Sticking a protein to this surface means solving two chemical problems at once. The target is methyltransferase type 11 from Eubacteriales, and the site centres on an exposed strand edge, Val87-Val88-Leu89-Tyr90-Asn91, which offers grease and open backbone. Charges surround it: Lys44 on one side, Arg79 and Asp76 on a helix, Glu125 and Arg128 further off. A binder has to cover the greasy part without leaving a charge unanswered or setting like against like.

The binder is a nanobody, numbered here sequentially along the chain. Its framework residues Arg44, Glu46 and Trp47 lean on the target's Leu97 to Pro100 stretch and on Glu125, while its three binding loops handle the strand and its neighbours. No assay was run: the structures and the effects on binding alike are predicted by a model.

Target sequence: MMRNSTNIIKYKRLAPIYDVLFSKLLGSARKKAFNLLQFTDGSKVLLMGVGTGEDFKYIPDRCTCVGIDISQPMLDKARKKTENKSVVLYNMNAEELEFPDGSFDYVVLNLILSVAENPQKVINEAIRVLKGDGQILVFDKFANKSKKISRIRLGVNKVTSFIGTDINRCFEDNICDVPLEIIKDESSFFRGTYRNILLVKKS

Starting nanobody: EVQLVESGGGLVQAGGSLRLFCAASGFTFSSYGMAWLRQAPGKRREWVALIFANGNTLYADSVKDRFTISRDNAKNTVSLQMNSLKPEDTAIYFCAREGESTSGLWGQGTQVTVSS

Folding the sequences together gives this model.
């Protein structure tokens, strides 16, 4: 969100440097997130919100992977990264999935809850398509309700708000009243702004 | 333009078999994954089987070991062999191409009706 021309000029000159550093931090955090999952042969994986396909390299070839995104331009870029991989892509709204109940062993919500119009619908669909013994992996940016927003996080949010993301959302607000149990909740970087969260269905 | 035409549906008794076909045109067929979906009355459309461009397959648990998806890149067709059919398999079946989402990419579908 830009308020005047001076801020726009400053962000244009500095944005490429911030984007490169941010992408490297996200790549490391993605790797850590996927290490929480222990894929088995023949596992069925759903990637909700594939973007440009940075997650595909963390899905073993012994698994079958379905990726979705609502953005056709993002999917077009992501398809260039699916060659030689067991990944197929569909343009689909994460709030209204077209998969049967209990279709997947793993559902990955990577950087989608912070940008979704209705994160509760996204989570409800993830729960619905997940097998009873399946796991949900969340990697996303959230505010901690009990902590003050640091000056660094406010600066990062100004950059991410330019690209349509908001790191000030609280994860707990998105999972209130859902039948999920948190198995792991690990801070990644930016003092816990990015979290790697592993969830299962409540018994 | 992408065109997908489904065929092969019909009425069959429980325990029977049908083979569905999808003829595809307007794109480089061998580069895309293809799927079969179904929609029963009063239910949302749901994914049934998927075949990757590399030939790998993925099935809904409700049809695993009963249905077989396959592709013929020379004929630009994807097919669904449906064995041991049950009344709950009754639906309109649609094929879909990987990569785009529009209500207009899907044909009229083909009706499968399984009687008790």
């Amino acid at each position: 969100m830009m308020r005047n021309s001076t801020n726009i000029i400053k962000y244009k000159r500095l944005a490429p440097i911030y984007d490169v550093l941010f992408s490297k931090l996200l790549g490391s955090a993605r790797k850590k997130a996927f290490n929480l999952l222990q894929f088995t042969d023949g596992s069925k994986v759903l990637l909700m919100g594939v973007g440009t396909g940075e997650d595909f390299k963390y899905i073993p070839d012994r698994c079958t992977c379905v990726g979705i995104d609502i953005s056709q331009p993002m999917l077009d870029k992501a398809r260039k990264k699916t060659e030689n991989k067991s990944v197929v892509l569909y343009n689909m709204n994460a709030e209204e999935l077209e998969f049967p109940d209990g279709s997947f062993d793993y559902v990955v919500l990577n950087l989608i809850l912070s940008v979704a119009e209705n994160p509760q619908k996204v989570i409800n669909e993830a729960i619905r398509v997940l097998k009873g013994d399946g796991q949900i992996l969340v990697f996303d940016k959230f505010a901690n309700k009990s902590k003050k927003i640091s000056r660094i996080r406010l600066g990062v949010n100004k950059v991410t708000s330019f690209i349509g993301t908001d790191i000030n959302r609280c994860f707990e607000d998105n999972i209130c009243d859902v039948p999920l149990e948190i198995i792991k909740d690990e801070s990644s970087f930016f003092r816990g702004t990015y979290r790697n969260i592993l969830l299962v269905k409540k018994s | 333009e992408v065109q997908l035409v489904e065929s092969g549906g019909g009425l069959v008794q429980a325990g029977g078999s049908l083979r569905l076909f999808c003829a595809a045109s307007g794109f480089t067929f061998s580069s895309y994954g293809m799927a079969w979906l179904r929609q029963a009355p009063g239910k949302r459309r749901e994914w049934v089987a998927l075949i990757f461009a590399n030939g790998n397959t993925l099935y809904a648990d409700s049809v695993k070991d009963r249905f077989t998806i396959s592709r013929d890149n020379a004929k630009n067709t994807v097919s669904l062999q449906m064995n041991s059919l049950k009344p709950e398999d009754t639906a309109i079946y649609f094929c879909a191409r990987e990569g785009e989402s529009t209500s207009g990419l899907w044909g009229q579908g083909t009706q499968v009706t399984v009687s008790s």

At each step, one or two mutations were made to the working design, meaning the best version so far.

The first step was glutamate 98 to leucine, in the third loop. The glutamate formed a salt bridge with the target's Arg79 and lay against Val88 and Leu89. My guess is that glutamate 98 to leucine weakens binding, so the working design stayed as it was. The model could not place the leucine with confidence, but leucine has no charge to offer Arg79, which probably matters.

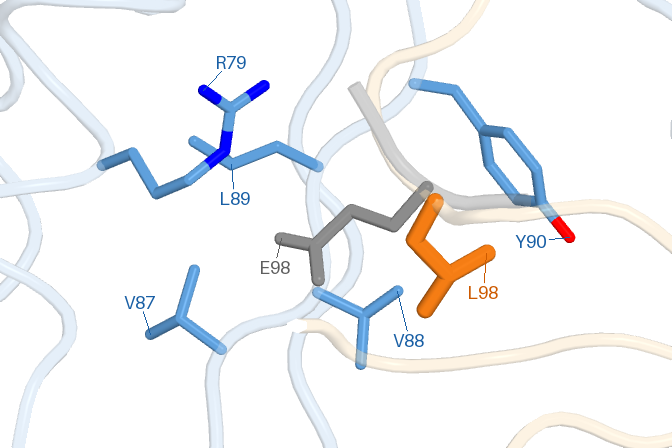
Glutamate 98 to leucine, with the old side chain in gray, the new one in orange and target residues including Arg79, Val88 and Leu89 in blue. Dashes in these pictures mark polar contacts in a single prediction; the discussion ignores those that don't recur across predictions.

Next came asparagine 56 to aspartate, in the second loop, where the asparagine side chain hydrogen-bonded to the target's Ser86. According to the prediction, the aspartate 56 variant bound the target worse than the working design, and it was dropped. The new side chain had no reliable placement. A likely reason is that a neutral amide gave way to a negative charge with no clear partner.

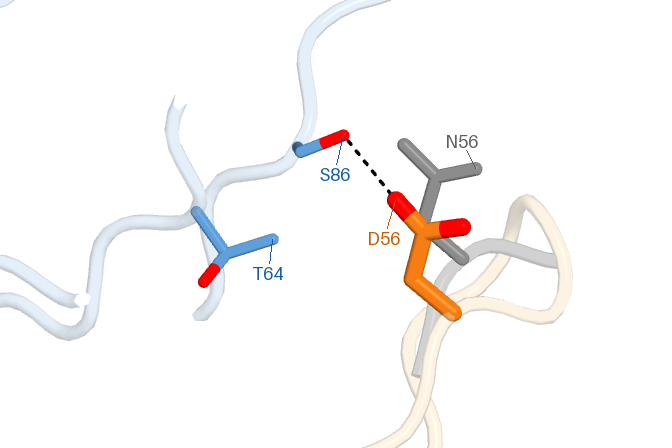
Asparagine 56 to aspartate, near Thr64 and Ser86 of the target.

The third step paired methionine 34 to aspartate, in the first loop, with serine 101 to arginine, in the third. Methionine 34 only grazed Tyr90, while serine 101 touched Asn91 and hydrogen-bonded to its backbone. Predicted affinity for the double variant stayed about the same, so neither mutation was kept. Aspartate 34 still only grazed Tyr90, and arginine 101 found no lasting partner. Backbone hydrogen bonds from the binder's Ser31 and Gly99 disappeared too, so the contacts don't explain why the result held level.

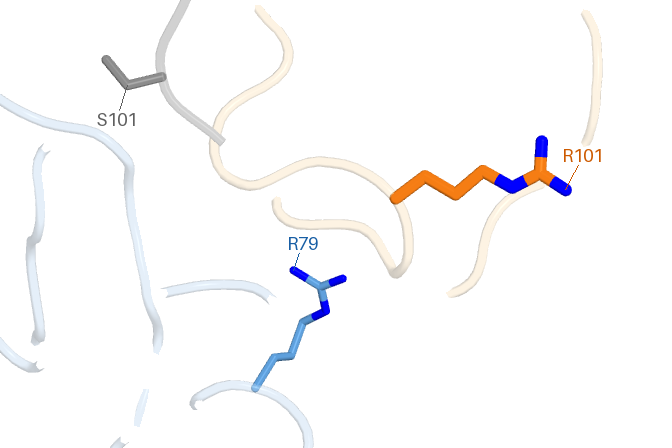
Serine 101 to arginine, with the old binder laid onto the new pose and the target's Arg79 shown.

Serine 101 was then changed to tyrosine, putting the same Asn91 contacts at stake. My guess is that serine 101 to tyrosine weakens binding, and the working design kept its serine. The tyrosine could not be placed reliably. Size alone is a poor explanation, since the bulky arginine had held level here, albeit alongside a second mutation.

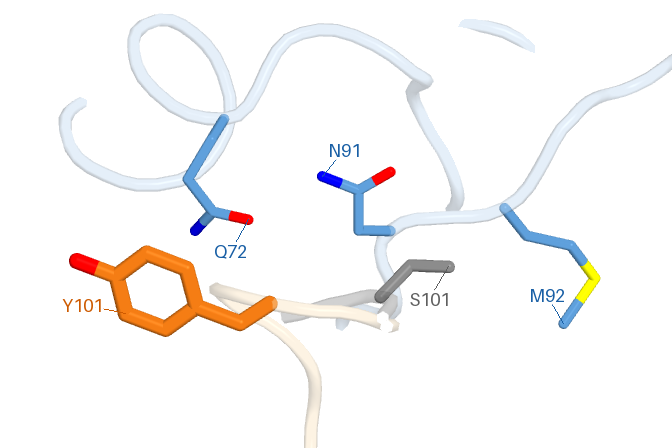
Serine 101 to tyrosine, with the variant laid onto the earlier design's pose near Gln72, Asn91 and Met92.

Leucine 58 to tyrosine followed, at the end of the second loop, where leucine rested against the target's Lys44. According to the prediction, the tyrosine 58 variant bound the target worse than the working design, so leucine stayed. The tyrosine's position was uncertain, and the contacts give no firm reason.

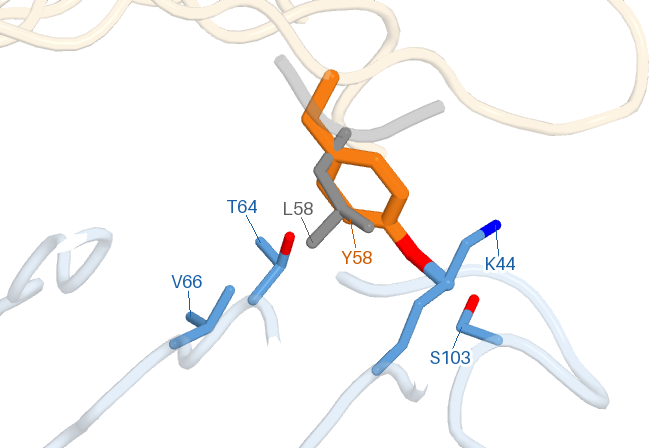
Leucine 58 to tyrosine, with Lys44, Thr64, Val66 and Ser103 of the target.

The same leucine 58 was next changed to phenylalanine, which is tyrosine without its hydroxyl. Predicted affinity for the phenylalanine 58 variant went up, and the mutation was carried forward. The ring kept the contact with Lys44 and added Val66 and Phe104. Greasy surface meeting greasy surface probably helped, and the comparison with tyrosine hints that a hydroxyl on this ring was unwelcome.

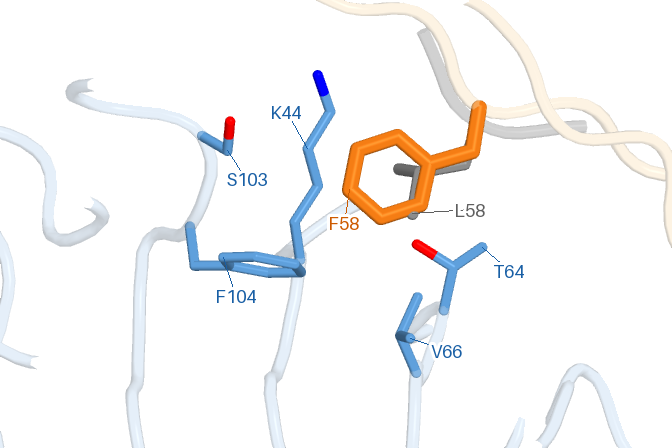
Leucine 58 to phenylalanine, with Lys44, Val66 and Phe104 among the target residues shown.

The next step joined asparagine 56 to serine with serine 101 to threonine. Asparagine 56 still held Ser86 by a hydrogen bond, and serine 101 now simply touched Asn91. My guess is that the pair leaves binding roughly unchanged, and neither mutation was adopted. Serine 56 kept the bond to Ser86, while threonine 101 had no steady contact. Small, neutral, polar side chains may be interchangeable at 56, though the pairing blurs that reading.

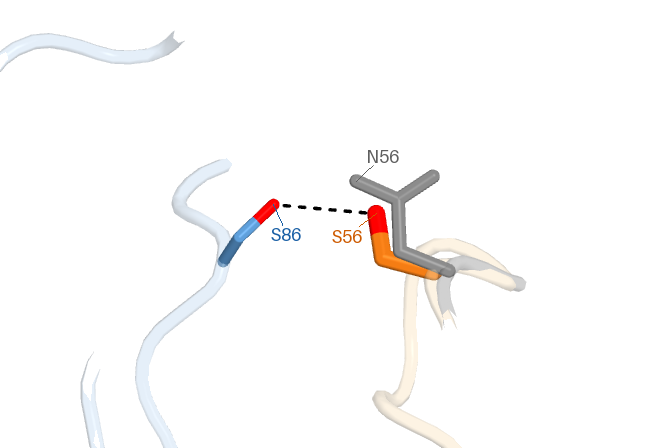
Asparagine 56 to serine, facing the target's Ser86.

Then two second-loop mutations were made together: phenylalanine 52 to tyrosine and phenylalanine 58 to asparagine. Phenylalanine 52 lay across Thr64, Ser86, Val87 and Val88, and phenylalanine 58 covered Lys44, Val66 and Phe104. According to the prediction, the double variant bound the target better than the working design, and both mutations were carried forward. Tyrosine 52 kept its neighbours, reached Cys65 and hydrogen-bonded to that residue's backbone. Asparagine 58 gave up Val66 and Phe104 but hydrogen-bonded to Thr64. The new polar contacts plausibly helped, though the two contributions can't be separated.

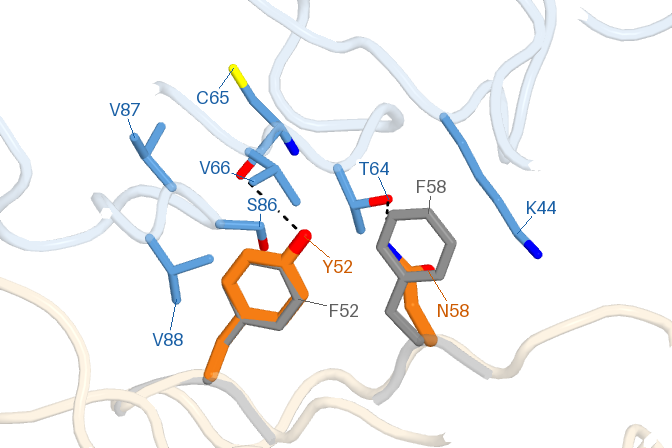
Phenylalanine 52 to tyrosine and phenylalanine 58 to asparagine, over Lys44, Thr64, Cys65 and Val88 of the target.

The new tyrosine 52 was tested next by changing it to leucine, putting the strand contacts and the Cys65 hydrogen bond at risk. Predicted affinity for the leucine 52 variant went down sharply, so tyrosine remained. The whole pose shifted, leaving leucine 52 against Arg79 rather than the strand. Leucine is greasy, but it has neither an aromatic ring nor a hydroxyl, and this spot seems to use both.

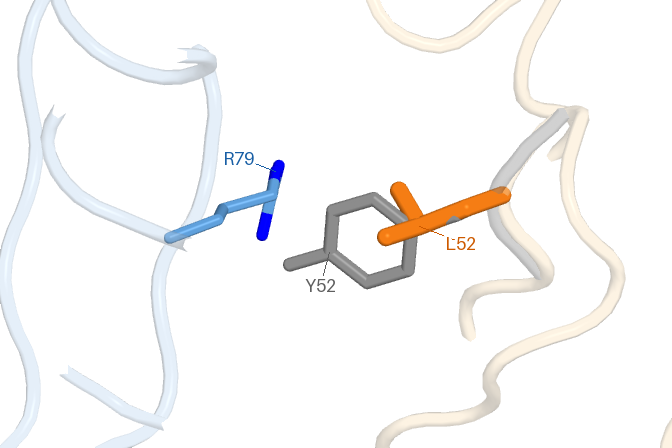
Tyrosine 52 to leucine, with the old binder laid onto the new pose near the target's Arg79.

Glutamate 100 to isoleucine moved attention back to the third loop. Here the link to the target was a hydrogen bond between the backbones of glutamate 100 and Asn91. My guess is that glutamate 100 to isoleucine leaves binding about unchanged, and the glutamate was retained. Isoleucine only brushed Asn91, and the backbone bond was no longer seen. The glutamate side chain had no listed contact of its own, which may be why losing it cost little.

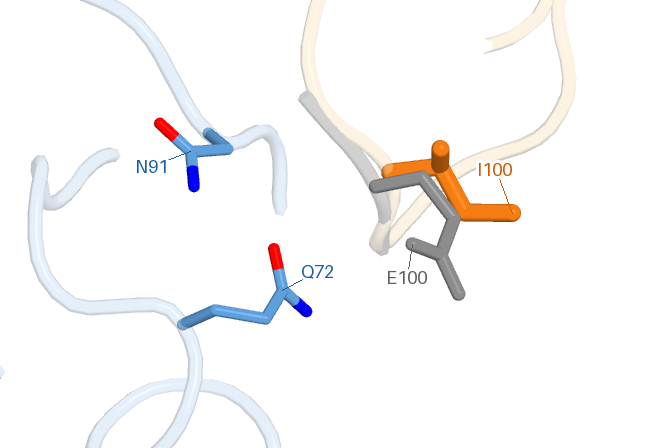
Glutamate 100 to isoleucine, beside Gln72 and Asn91 of the target.

Next door, glycine 99 was changed to glutamate. Through its backbone, the glycine hydrogen-bonded to Gln72 and to the backbone of Leu89. According to the prediction, the glutamate 99 variant bound the target far worse than the working design, and it was rejected. Its side chain had no trustworthy placement, but a negative charge this close to the target's Asp76 is a plausible culprit.

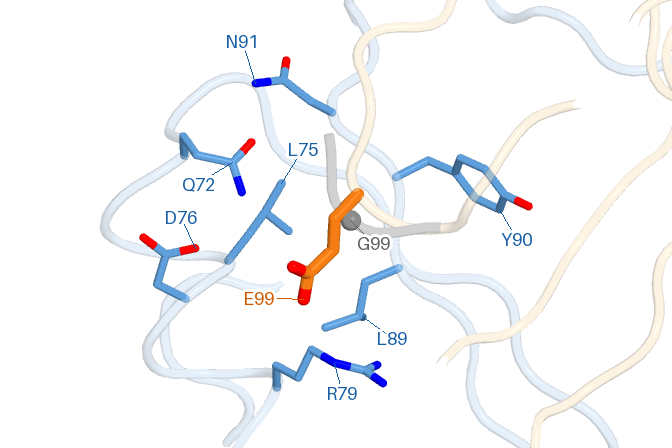
Glycine 99 to glutamate, with Gln72, Asp76, Arg79 and Leu89 of the target.

Two tyrosines were then changed together, tyrosine 32 to tryptophan in the first loop and tyrosine 59 to tryptophan just after the second. Tyrosine 32 lay against Arg79, and tyrosine 59 hydrogen-bonded to Lys44 through its backbone. Predicted affinity for the double variant went down, and both tyrosines stayed. Yet both contacts survived, and the binder's Trp47 even gained some. The contacts don't explain the loss.

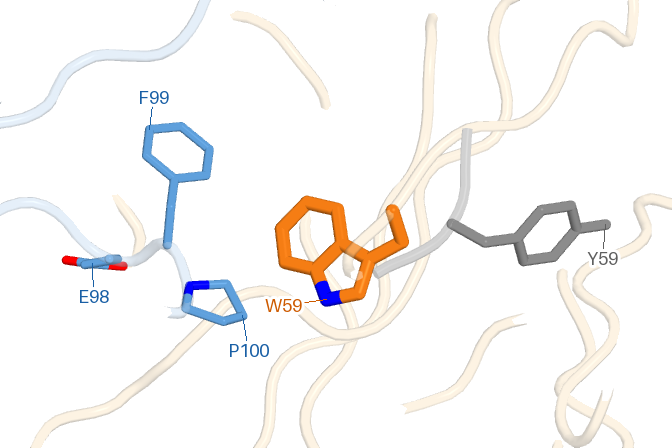
Tyrosine 59 to tryptophan, with Glu98, Phe99 and Pro100 of the target.

Threonine 102 to methionine came next, in the third loop, where the threonine touched the target's Glu98. My guess is that threonine 102 to methionine weakens binding, so the threonine was kept. This happened although methionine reached Tyr90 and Met92 as well as Glu98. Asparagine 58 lost its contact with Thr64, but whether that accounts for the result is unclear.

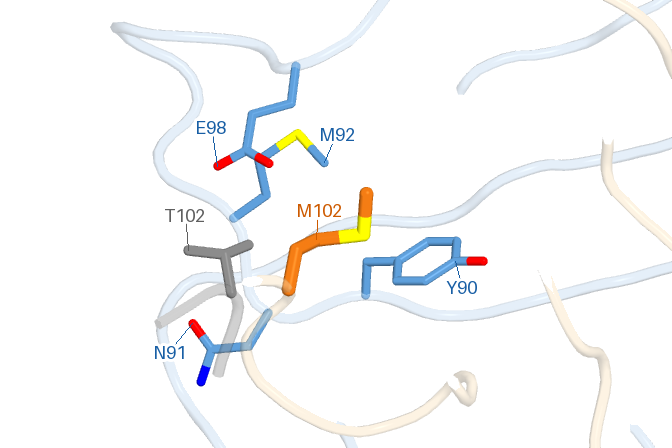
Threonine 102 to methionine, with Tyr90, Asn91, Met92 and Glu98 of the target.

Glycine 99 was revisited, this time with asparagine, and the same two backbone-made hydrogen bonds were at stake. According to the prediction, the asparagine 99 variant bound the target better than the working design, and it was carried forward. Both bonds remained, and the side chain added a hydrogen bond to Asp76 and a contact with Arg79. A neutral, polar group can probably sit beside that acid without repulsion.

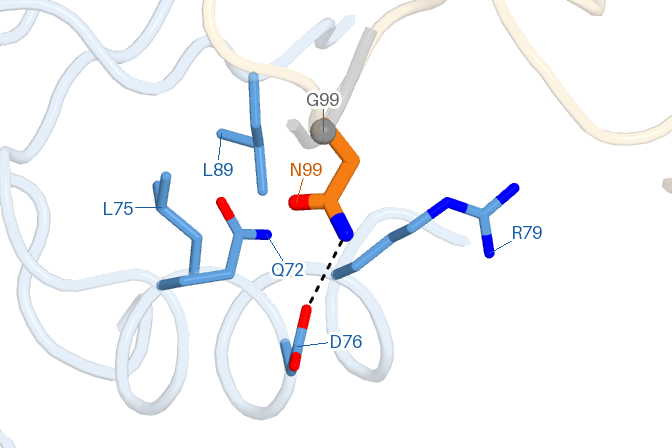
Glycine 99 to asparagine, near Gln72, Asp76, Arg79 and Leu89 of the target.

Asparagine 99 to serine asked whether a smaller polar group would do in place of those contacts with Asp76, Arg79, Gln72 and Leu89. Predicted affinity for the serine 99 variant went down sharply, and asparagine stayed. Only the backbone bond with Leu89 survived, and neighbouring glutamate 100 and threonine 102 lost contacts as well. Serine is probably too short to replace the amide.

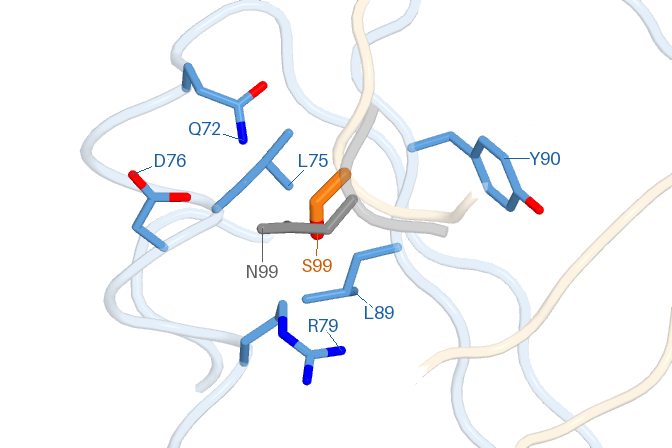
Asparagine 99 to serine, with Gln72, Asp76, Arg79 and Leu89 of the target.

Methionine 34 to phenylalanine returned to the first loop, where methionine still had only a marginal touch on Tyr90. My guess is that methionine 34 to phenylalanine strengthens binding, and it joined the working design. The phenylalanine touched Tyr90 no more than methionine had, but neighbouring alanine 35 gained a backbone hydrogen bond to Tyr90. The benefit may therefore be indirect.

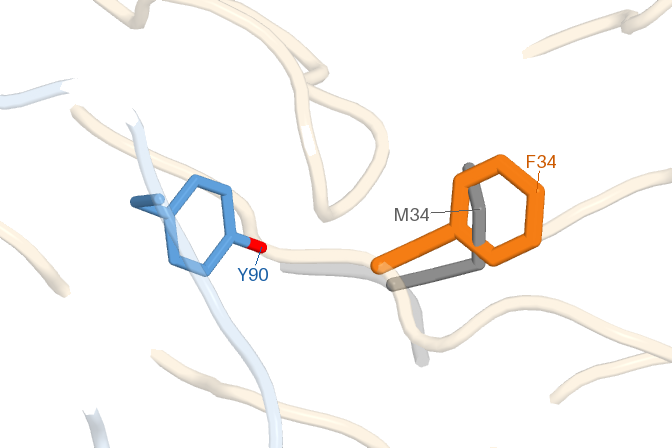
Methionine 34 to phenylalanine, beside the target's Tyr90.

Finally, asparagine 99 was changed to glutamate, again risking the contacts with Gln72, Asp76, Arg79 and Leu89. According to the prediction, the glutamate 99 variant bound the target far worse than the working design, and asparagine was kept. Glutamate did form a salt bridge with Arg79, but it also brought its negative charge close to Asp76. That repulsion probably outweighed the gain.

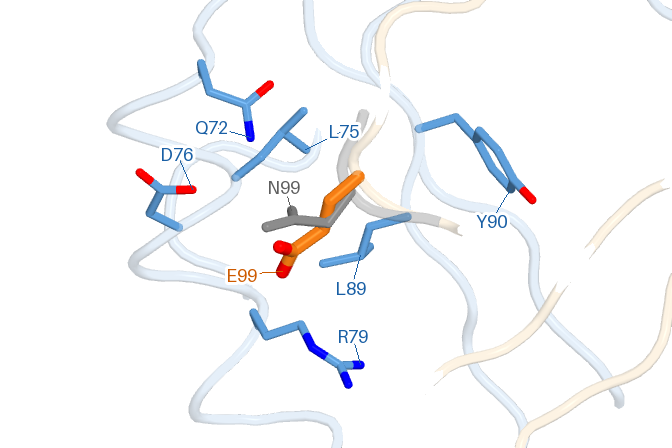
Asparagine 99 to glutamate, between Asp76 and Arg79 of the target.

The best design overall was therefore the one reached with phenylalanine 34. It differs from the start by four mutations: methionine 34 to phenylalanine, phenylalanine 52 to tyrosine, leucine 58 to asparagine and glycine 99 to asparagine. Its predicted binding is far better than the starting nanobody's, though the modelled interface earns only moderate confidence.

Final nanobody: EVQLVESGGGLVQAGGSLRLFCAASGFTFSSYGFAWLRQAPGKRREWVALIYANGNTNYADSVKDRFTISRDNAKNTVSLQMNSLKPEDTAIYFCARENESTSGLWGQGTQVTVSS

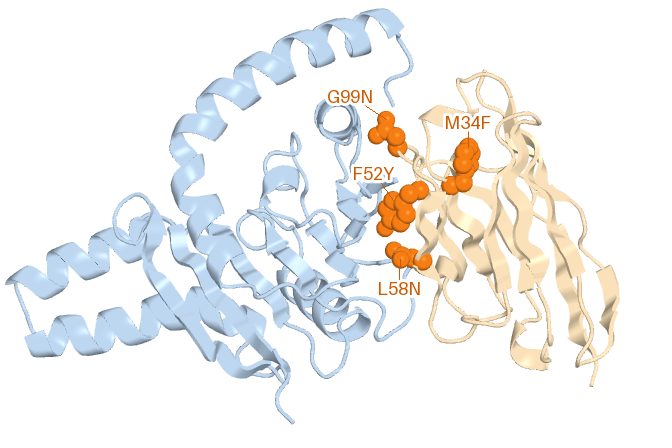
The whole final complex, with the target in pale blue, the binder in pale orange and the side chains that differ from the start as orange spheres.

What does this target want from a binder? The predictions favor an aromatic side chain with a hydroxyl at position 52, lying over Val87 and Val88 and bonding to the backbone of Cys65; leucine there was costly. Position 99 favors asparagine, long enough to reach Asp76 yet uncharged. Serine fell short, and glutamate failed from both starting points. Position 58 accepted phenylalanine, then asparagine alongside tyrosine 52, but not tyrosine itself when it replaced leucine.

Around these, position 56 favors a small, neutral, polar partner for Ser86, with serine's case resting on a paired test. Glutamate 98 is better kept than swapped for leucine, and phenylalanine suits position 34. At 101 nothing beat serine, and at 102 methionine's extra contacts didn't pay. The framework contacts made by Arg44, Glu46 and Trp47 persisted in the final model but were never tested by mutation. Above all, avoid placing a negative charge beside Asp76, and don't assume that more contacts mean a better predicted binder.